# Reading a nanobody interface on a DUF2442 protein

The surface this nanobody covers is chemically mixed: strands bearing both hydrophobic and acidic side chains, bordered by helices and by loops near the two ends of the chain. It belongs to a bacterial DUF2442 domain-containing protein, our target. All structures and binding outcomes here are computed predictions, not measurements.

Target sequence: MSSLRLEDKIRLEKFWIIGGYLHIKTTSGKIIKRHKSISPKLENATKAQLLNFEILGSGIGIHWPDLDEDLSAVFLIYPERFSMPQKKAS

Starting nanobody: EVQLVESGGGLVQAGESLRLSCAASGSSSRIFRMGWYRQPPGKQREGVAAIDSRGRTIYAESVKGRFAISKANAKNTVYLQMNSLRPEDTAVYYCKVSTYRDEYWGQGTQVTVSS

Predicted starting complex, target first:
């Protein structure tokens, strides 16, 4: 069984951006690199907008105020496990 | 301080459906994520489903295709539609709400599925 458990223990320790890549270090020590194309809002952002981020709570996610975008730590680590909205239904 | 009101639990037969609701009130911080966890008898609490502020969803493999999470943003309410229930779905179900600053747990609602 290689299923993801919905355990809410994944937390960001460090987060930084180089070029178009998001770099994530979790508190468990896992290090992941994700291209900003994981989010259309990040992909279309200016450099200044992309760099203006906040780590939420004790590391549960990242918020970009200029883009009104949130990405959770668990989403950054296991994006393939999430279902994306198919269309903006409102 | 956030208050969570859970409802919708009960006793049902295998194959039937239930819908759980959890309404959050009193938050001064923006809600980041809402989700459902469950604790089966004698076992550790496990994640069931979650939905974030952008509508992205994730499910435990054991419930994919049977359970559906949704939310009503105007009411700060999350729902869990549980279809094709099985005896192994028997558990106390807990709502969890994560704001930008803190996380909150509901008191739990019992779901019992008899064969």
């Amino acid at each position: 069984m290689s299923s993801l458990r919905l355990e809410d223990k994944i937390r960001l320790e460090k987060f930084w951006i180089i070029g178009g890549y998001l770099h994530i270090k979790t508190t468990s020590g896992k290090i992941i690199k994700r291209h900003k194309s994981i989010s259309p809002k990040l992909e279309n952002a200016t450099k200044a907008q992309l760099l203006n981020f906040e780590i939420l709570g004790s590391g549960i996610g990242i918020h970009w105020p200029d883009l009104d975008e949130d990405l959770s730590a668990v989403f950054l680590i296991y994006p393939e496990r999430f279902s994306m909205p198919q269309k903006k239904a409102s | 301080e956030v208050q969570l009101v859970e409802s919708g639990g009960g006793l049902v037969q295998a194959g039937e459906s239930l819908r759980l609701s959890c309404a959050a009130s009193g938050s001064s911080s923006r809600i980041f994520r809402m989700g459902w966890y469950r604790q089966p008898p004698g076992k550790q609490r496990e994640g069931v489903a979650a939905i974030d502020s952008r509508g992205r969803t994730i499910y435990a493999e054991s419930v994919k295709g049977r359970f559906a999470i949704s939310k009503a943003n105007a009411k700060n309410t999350v729902y869990l539609q549980m279809n094709s229930l099985r005896p192994e779905d028997t558990a106390v179900y807990y709502c969890k709400v994560s704001t930008y600053r803190d996380e909150y747990w509901g008191q739990g609602t019992q779901v019992t599925v008899s064969s």

Residues are numbered sequentially along each chain, not by an antibody scheme. Each candidate makes its swaps in the parent, the best design so far, and is compared with it.

## 1. Y100->V

Carrying Y100->V, the binder is predicted to bind more weakly than the parent. In CDR3, Y100 lies against the target's L56, H63 and D70, hydrogen bonds to the last two, and makes a backbone hydrogen bond with G57. Valine keeps only the L56 contact and the backbone bond, apparently lacking the reach for the rest. Tyrosine stays.

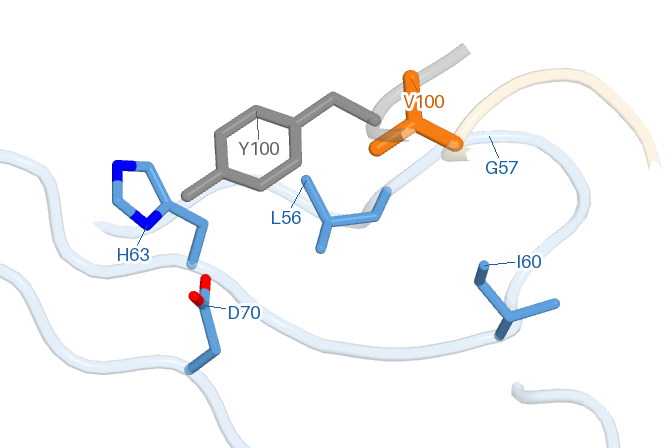
Y100->V beside target L56, G57, H63 and D70, with the old side chain gray, the new one orange and target residues blue. Only one of the repeated predictions is pictured each time, with dashes for its possible hydrogen bonds; the discussion ignores those that don't recur across predictions.

## 2. I58->Y

With I58->Y in place, the modelled binder engages the target less well than the parent. Both side chains at this CDR2 position rest against the target's L4, R81 and F82, so the contacts do not explain the loss. The larger ring may simply fit less comfortably, and isoleucine is kept.

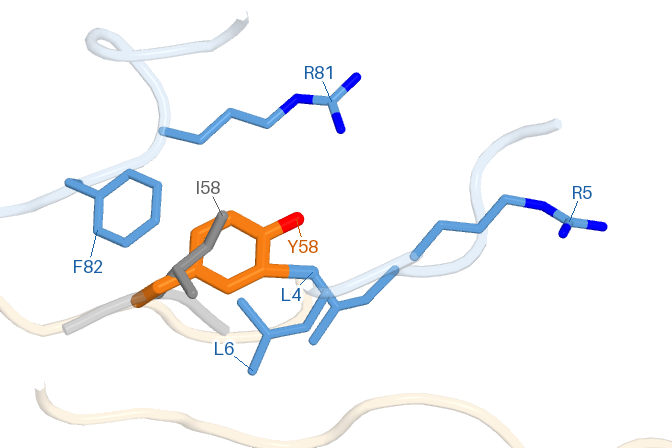
I58->Y near target L4, R81 and F82.

## 3. Y100->G

When Y100->G is introduced, the predicted complex is weaker. Glycine has no side chain and retains only the backbone bond to the target's G57. The binder's R30, in CDR1, picks up contact with H63 and a salt bridge to D70, but this seems a poor substitute for the ring. The parent stands.

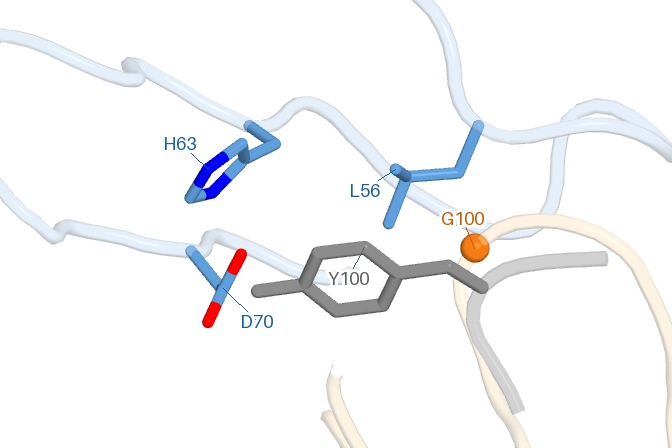
Y100->G with target L56, H63 and D70.

## 4. S53->R

Carrying S53->R, the binder forms a stronger predicted interaction than the parent. In CDR2, serine offers a hydrogen bond to the target's D70. Arginine lies along D70 and forms salt bridges with both it and D68. A long, positive side chain plausibly suits this acidic patch in the present setting. This candidate becomes the parent.

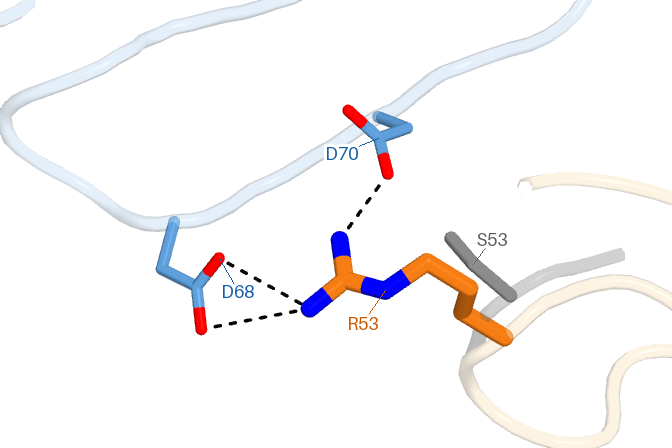
S53->R beside target D68 and D70.

## 5. R54->K

With R54->K in place, the target is expected to be engaged about as well as before. Lysine keeps this CDR2 residue's hydrogen bond to the backbone of target D68, and its position near the like-charged K41. It gives up the salt bridges to D68 and E69, and binder R53 no longer lies along D70. Those contacts appear dispensable here, but with no gain R54 remains.

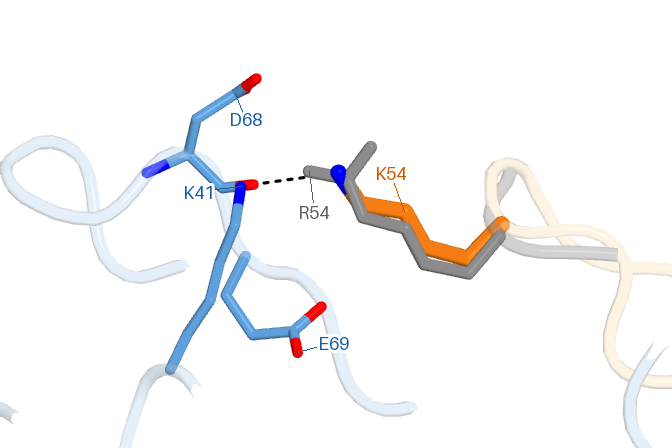
R54->K among target K41, D68 and E69.

## 6. I58->L

When I58->L is introduced, the computed complex is essentially no different. Leucine meets the same target residues, L4, R81 and F82. It matches isoleucine in size and hydrophobicity, which suggests that the exact branching matters little. The parent is unchanged.

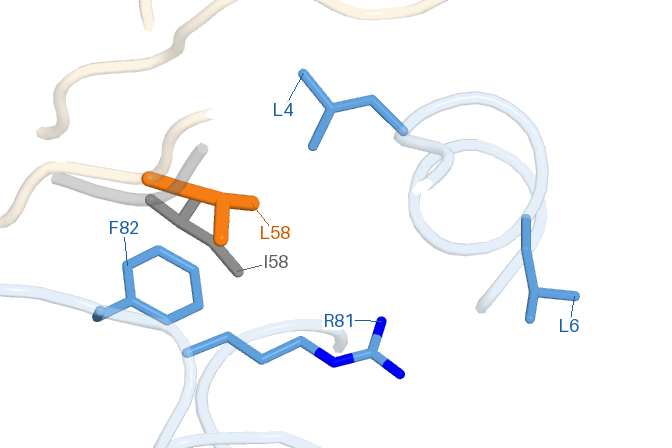
I58->L next to target L4, R81 and F82.

## 7. Y100->L

Carrying Y100->L, the binder is predicted to bind far more weakly than the parent. Leucine still reaches the target's L56 and H63, but loses D70 and all of tyrosine's hydrogen bonds, including the backbone bond to G57. Binder R53 also loses its close fit against D70, and R54 its salt bridge to D68. Hydrophobic bulk alone seems insufficient, so Y100 stays.

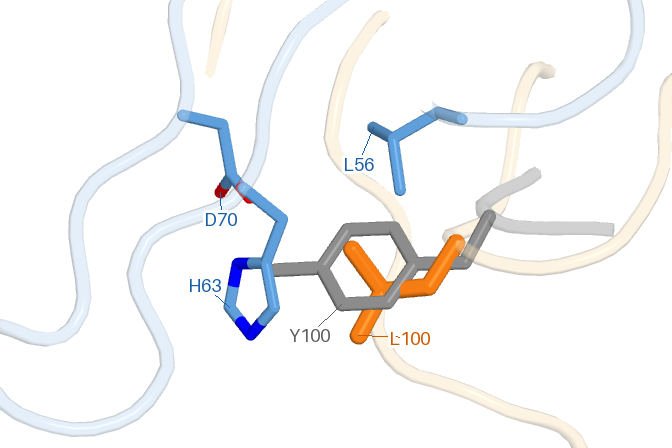
Y100->L with target L56, H63 and D70.

## 8. E103->D

With E103->D in place, predicted binding matches the parent's. The shorter acid in CDR3 preserves the salt bridge to the target's R11. Binder R33 also gains a salt bridge to E7, without evident benefit. The swap is not carried forward.

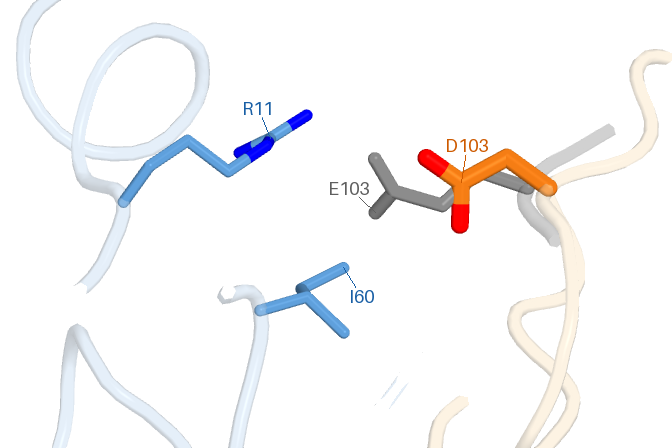
E103->D near target R11 and I60.

## 9. G55->L

When G55->L is introduced, the modelled complex is about as tight as before. This CDR2 glycine only grazes the target's S83 and P85, whereas leucine settles against P85. There is evidently room for a side chain, but filling it seems to add little. Glycine is retained.

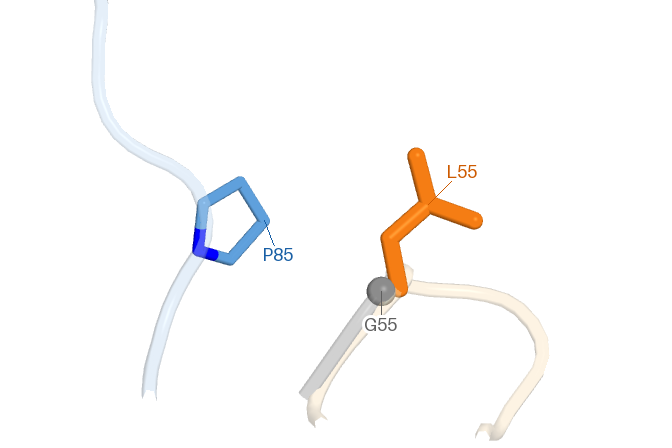
G55->L beside target P85.

## 10. E103->I

Carrying E103->I, the binder roughly equals the parent in predicted strength. The salt bridge to the target's R11 disappears, and isoleucine makes a hydrophobic contact with I60. Either one contact compensates for the other or neither contributes much. E103 stays.

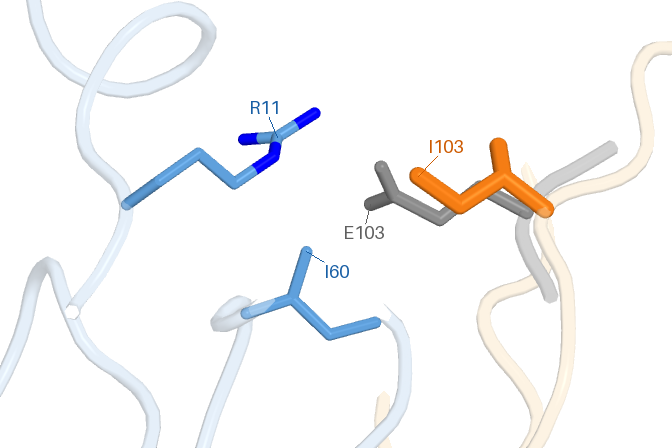
E103->I with target R11 and I60.

## 11. R53->S and T99->D

With R53->S and T99->D in place, the target is predicted to be engaged better than by the parent. Serine gives up the salt bridges to the target's D68 and D70 and only brushes D70, while binder R30 gains a salt bridge there. Binder R56 loses its hydrogen bond to the D70 backbone. In CDR3, D99 skims target I60 just as threonine did.

This candidate becomes the parent. Notice that it differs from the starting nanobody only by T99->D, so the advance over the start traces to aspartate. Its contacts do not explain why; an effect on loop shape or charge balance is possible.

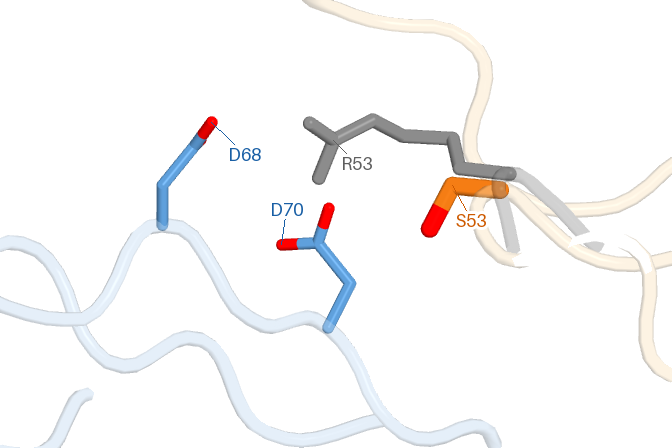
R53->S beside target D68 and D70.

## 12. I58->T

When I58->T is introduced, the predicted complex is much weaker. Isoleucine's contacts with the target's L4, R81 and F82 vanish, and threonine finds no stable partner. Although branched like isoleucine, it is smaller and polar, and probably cannot hold this largely hydrophobic patch. I58 is kept.

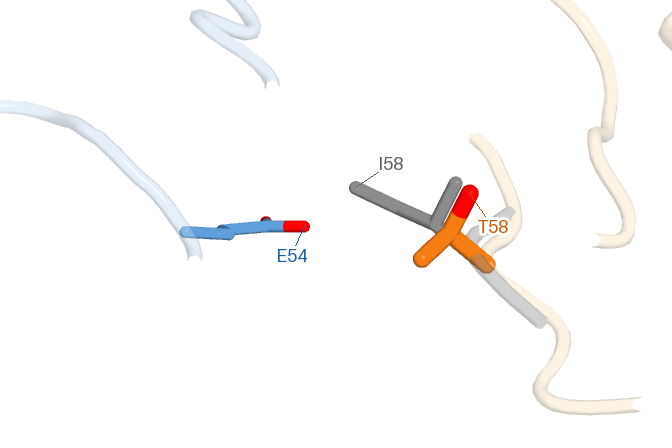
I58->T with the old binder laid onto the new pose and target E54 drawn.

## 13. D99->E

Carrying D99->E, the binder forms a weaker computed interaction than the parent. Both acids make only glancing contact with the target's I60, so the contacts offer no explanation. Since the charge is unchanged, side-chain length may matter, perhaps within the loop itself. Aspartate stays.

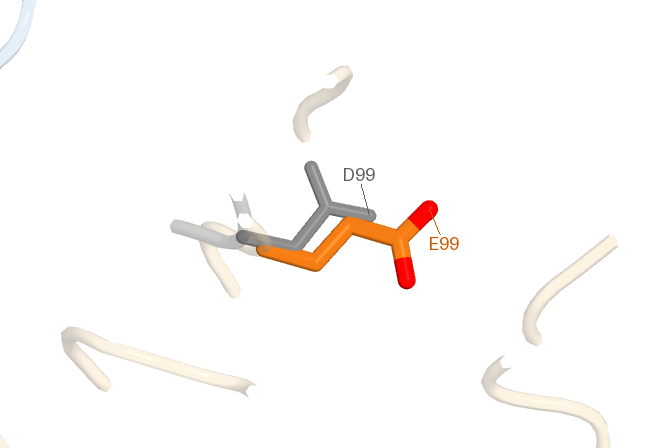
D99->E, with no target residue close enough to be drawn.

## 14. Y100->I and E103->W

With Y100->I and E103->W in place, the target is predicted to be engaged far worse than by the parent. In the parent, Y100 meets the target's L56, G57, H63 and D70, while E103 pairs with R11 and touches I60. The candidate cannot be placed reliably, so its contacts are unknown. Losing tyrosine is a reasonable suspect given the earlier swaps, but the two effects cannot be separated. Neither swap is kept.

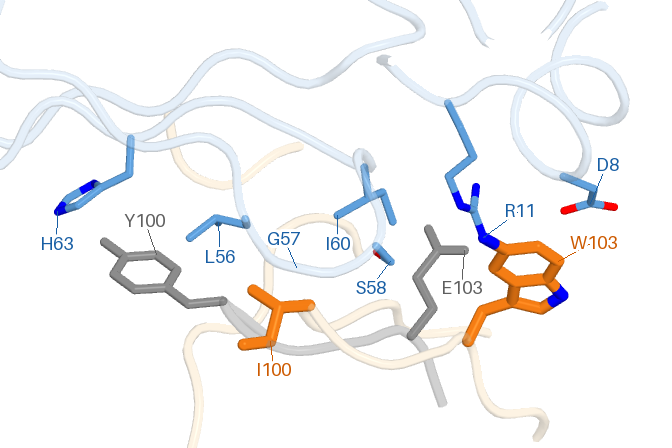
Y100->I and E103->W near target R11, L56, I60 and H63.

## 15. S53->K

When S53->K is introduced, the modelled complex is weaker. Serine hardly contacts the target's D70, whereas lysine forms salt bridges with D68 and D70; meanwhile, binder R30 loses its own bridge to D70. The two positive side chains may compete for this acid. Arginine helped here earlier, but in a parent with T99 and no R30 bridge to D70, so both context and side chain differ. Serine remains.

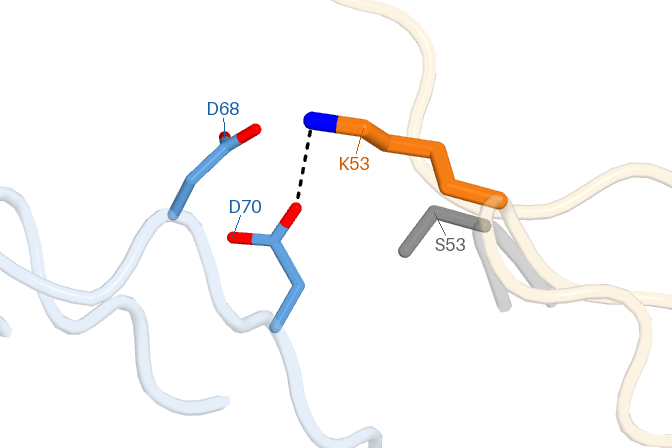
S53->K beside target D68 and D70.

## 16. R33->L

Carrying R33->L, the binder is predicted to bind more strongly than the parent. In CDR1, arginine only skirts the target's S72 and V74. Leucine sits against S72, and the neighbouring binder F32 gains contact with G61. Binder R54 is also no longer close to the like-charged K41.

A compact, uncharged side chain may let this region seat more closely. The gain comes even though binder R56 loses its salt bridge to E69 and Y100 its hydrogen bond to H63. This candidate becomes the parent.

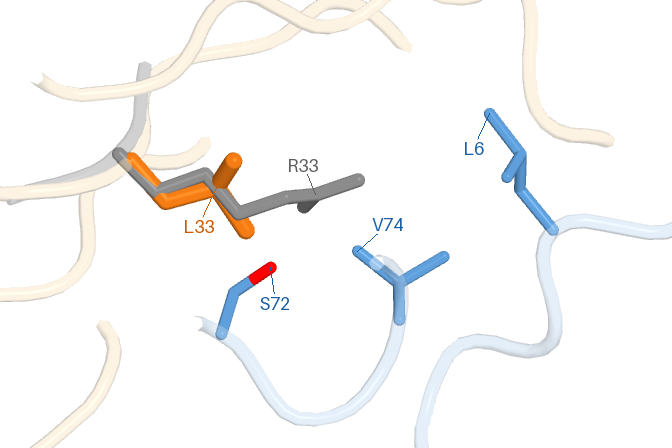
R33->L near target L6, S72 and V74.

## 17. Y100->N

With Y100->N in place, the computed binding is poorer than the parent's. Asparagine keeps the target's L56 and the backbone bond to G57, but no longer reaches H63 or D70. Elsewhere in the binder, R30 gains a hydrogen bond to H63 and R56 regains its bridge to E69, while I58 loses L4. Polarity without the ring's reach appears inadequate, and tyrosine stays.

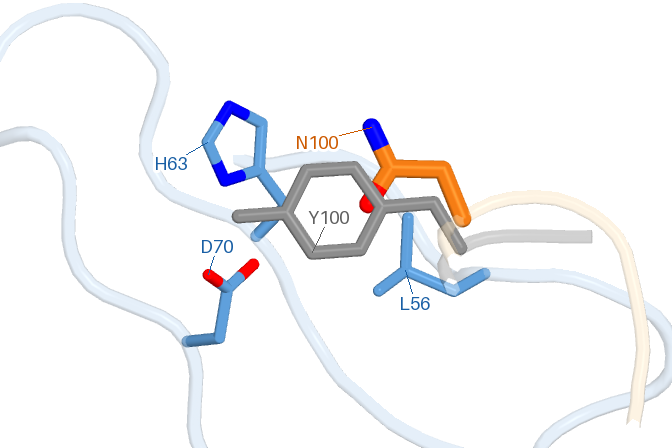
Y100->N with target L56, H63 and D70.

## 18. G55->A

When G55->A is introduced, the predicted complex is much the same. Alanine's methyl group turns a faint contact with the target's P85 into a closer one. As with leucine, that brings no clear benefit, and the parent stands.

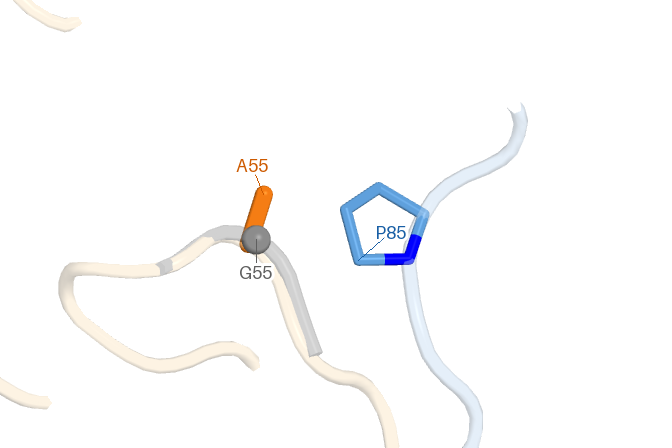
G55->A beside target P85.

## The resulting design

The best design overall is candidate 16, which differs from the start by R33->L and T99->D. It is predicted to bind far better than the starting nanobody, and its interface is modelled with confidence.

Final nanobody: EVQLVESGGGLVQAGESLRLSCAASGSSSRIFLMGWYRQPPGKQREGVAAIDSRGRTIYAESVKGRFAISKANAKNTVYLQMNSLRPEDTAVYYCKVSDYRDEYWGQGTQVTVSS

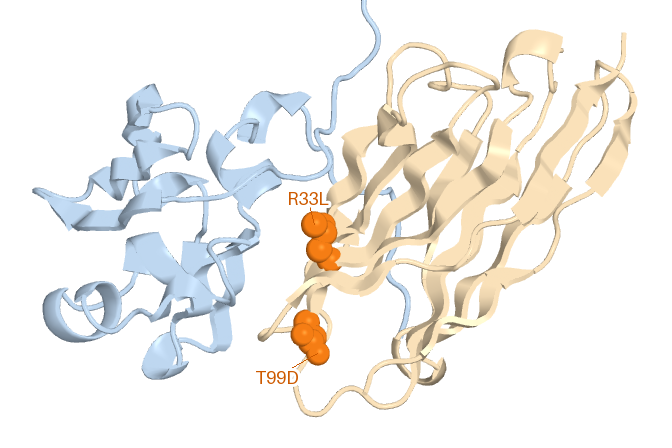
The final complex, with the target pale blue, the binder pale orange and the side chains that differ from the start as orange spheres.

## What this target wants from a binder

The predictions favor tyrosine at binder position 100, where a ring and a hydroxyl together span the target's L56, H63 and D70. At position 58 they favor a medium-sized aliphatic residue, isoleucine or leucine, against L4, R81 and F82. Leucine is preferred to arginine at 33, and aspartate to threonine or glutamate at 99, although D99 has little direct contact.

Binder F32 lies against the target's L56, I60, G61, D70 and S72, while R56 rests on F75, F82 and M84, and T57 bonds to the S83 backbone. None of these binder residues was varied, so their importance is inferred from structure alone.

The target's acidic D68, E69 and D70 are met by binder R30, R54 and S53. More positive charge is not reliably better: once R30 pairs with D70, the predictions favor serine over lysine at 53. Positions 54, 55 and 103 tolerate the single swaps tried.

The predictions argue against replacing Y100 with small or aliphatic residues, placing threonine or tyrosine at 58, or lengthening the acid at 99. They also caution that an added contact need not mean tighter binding.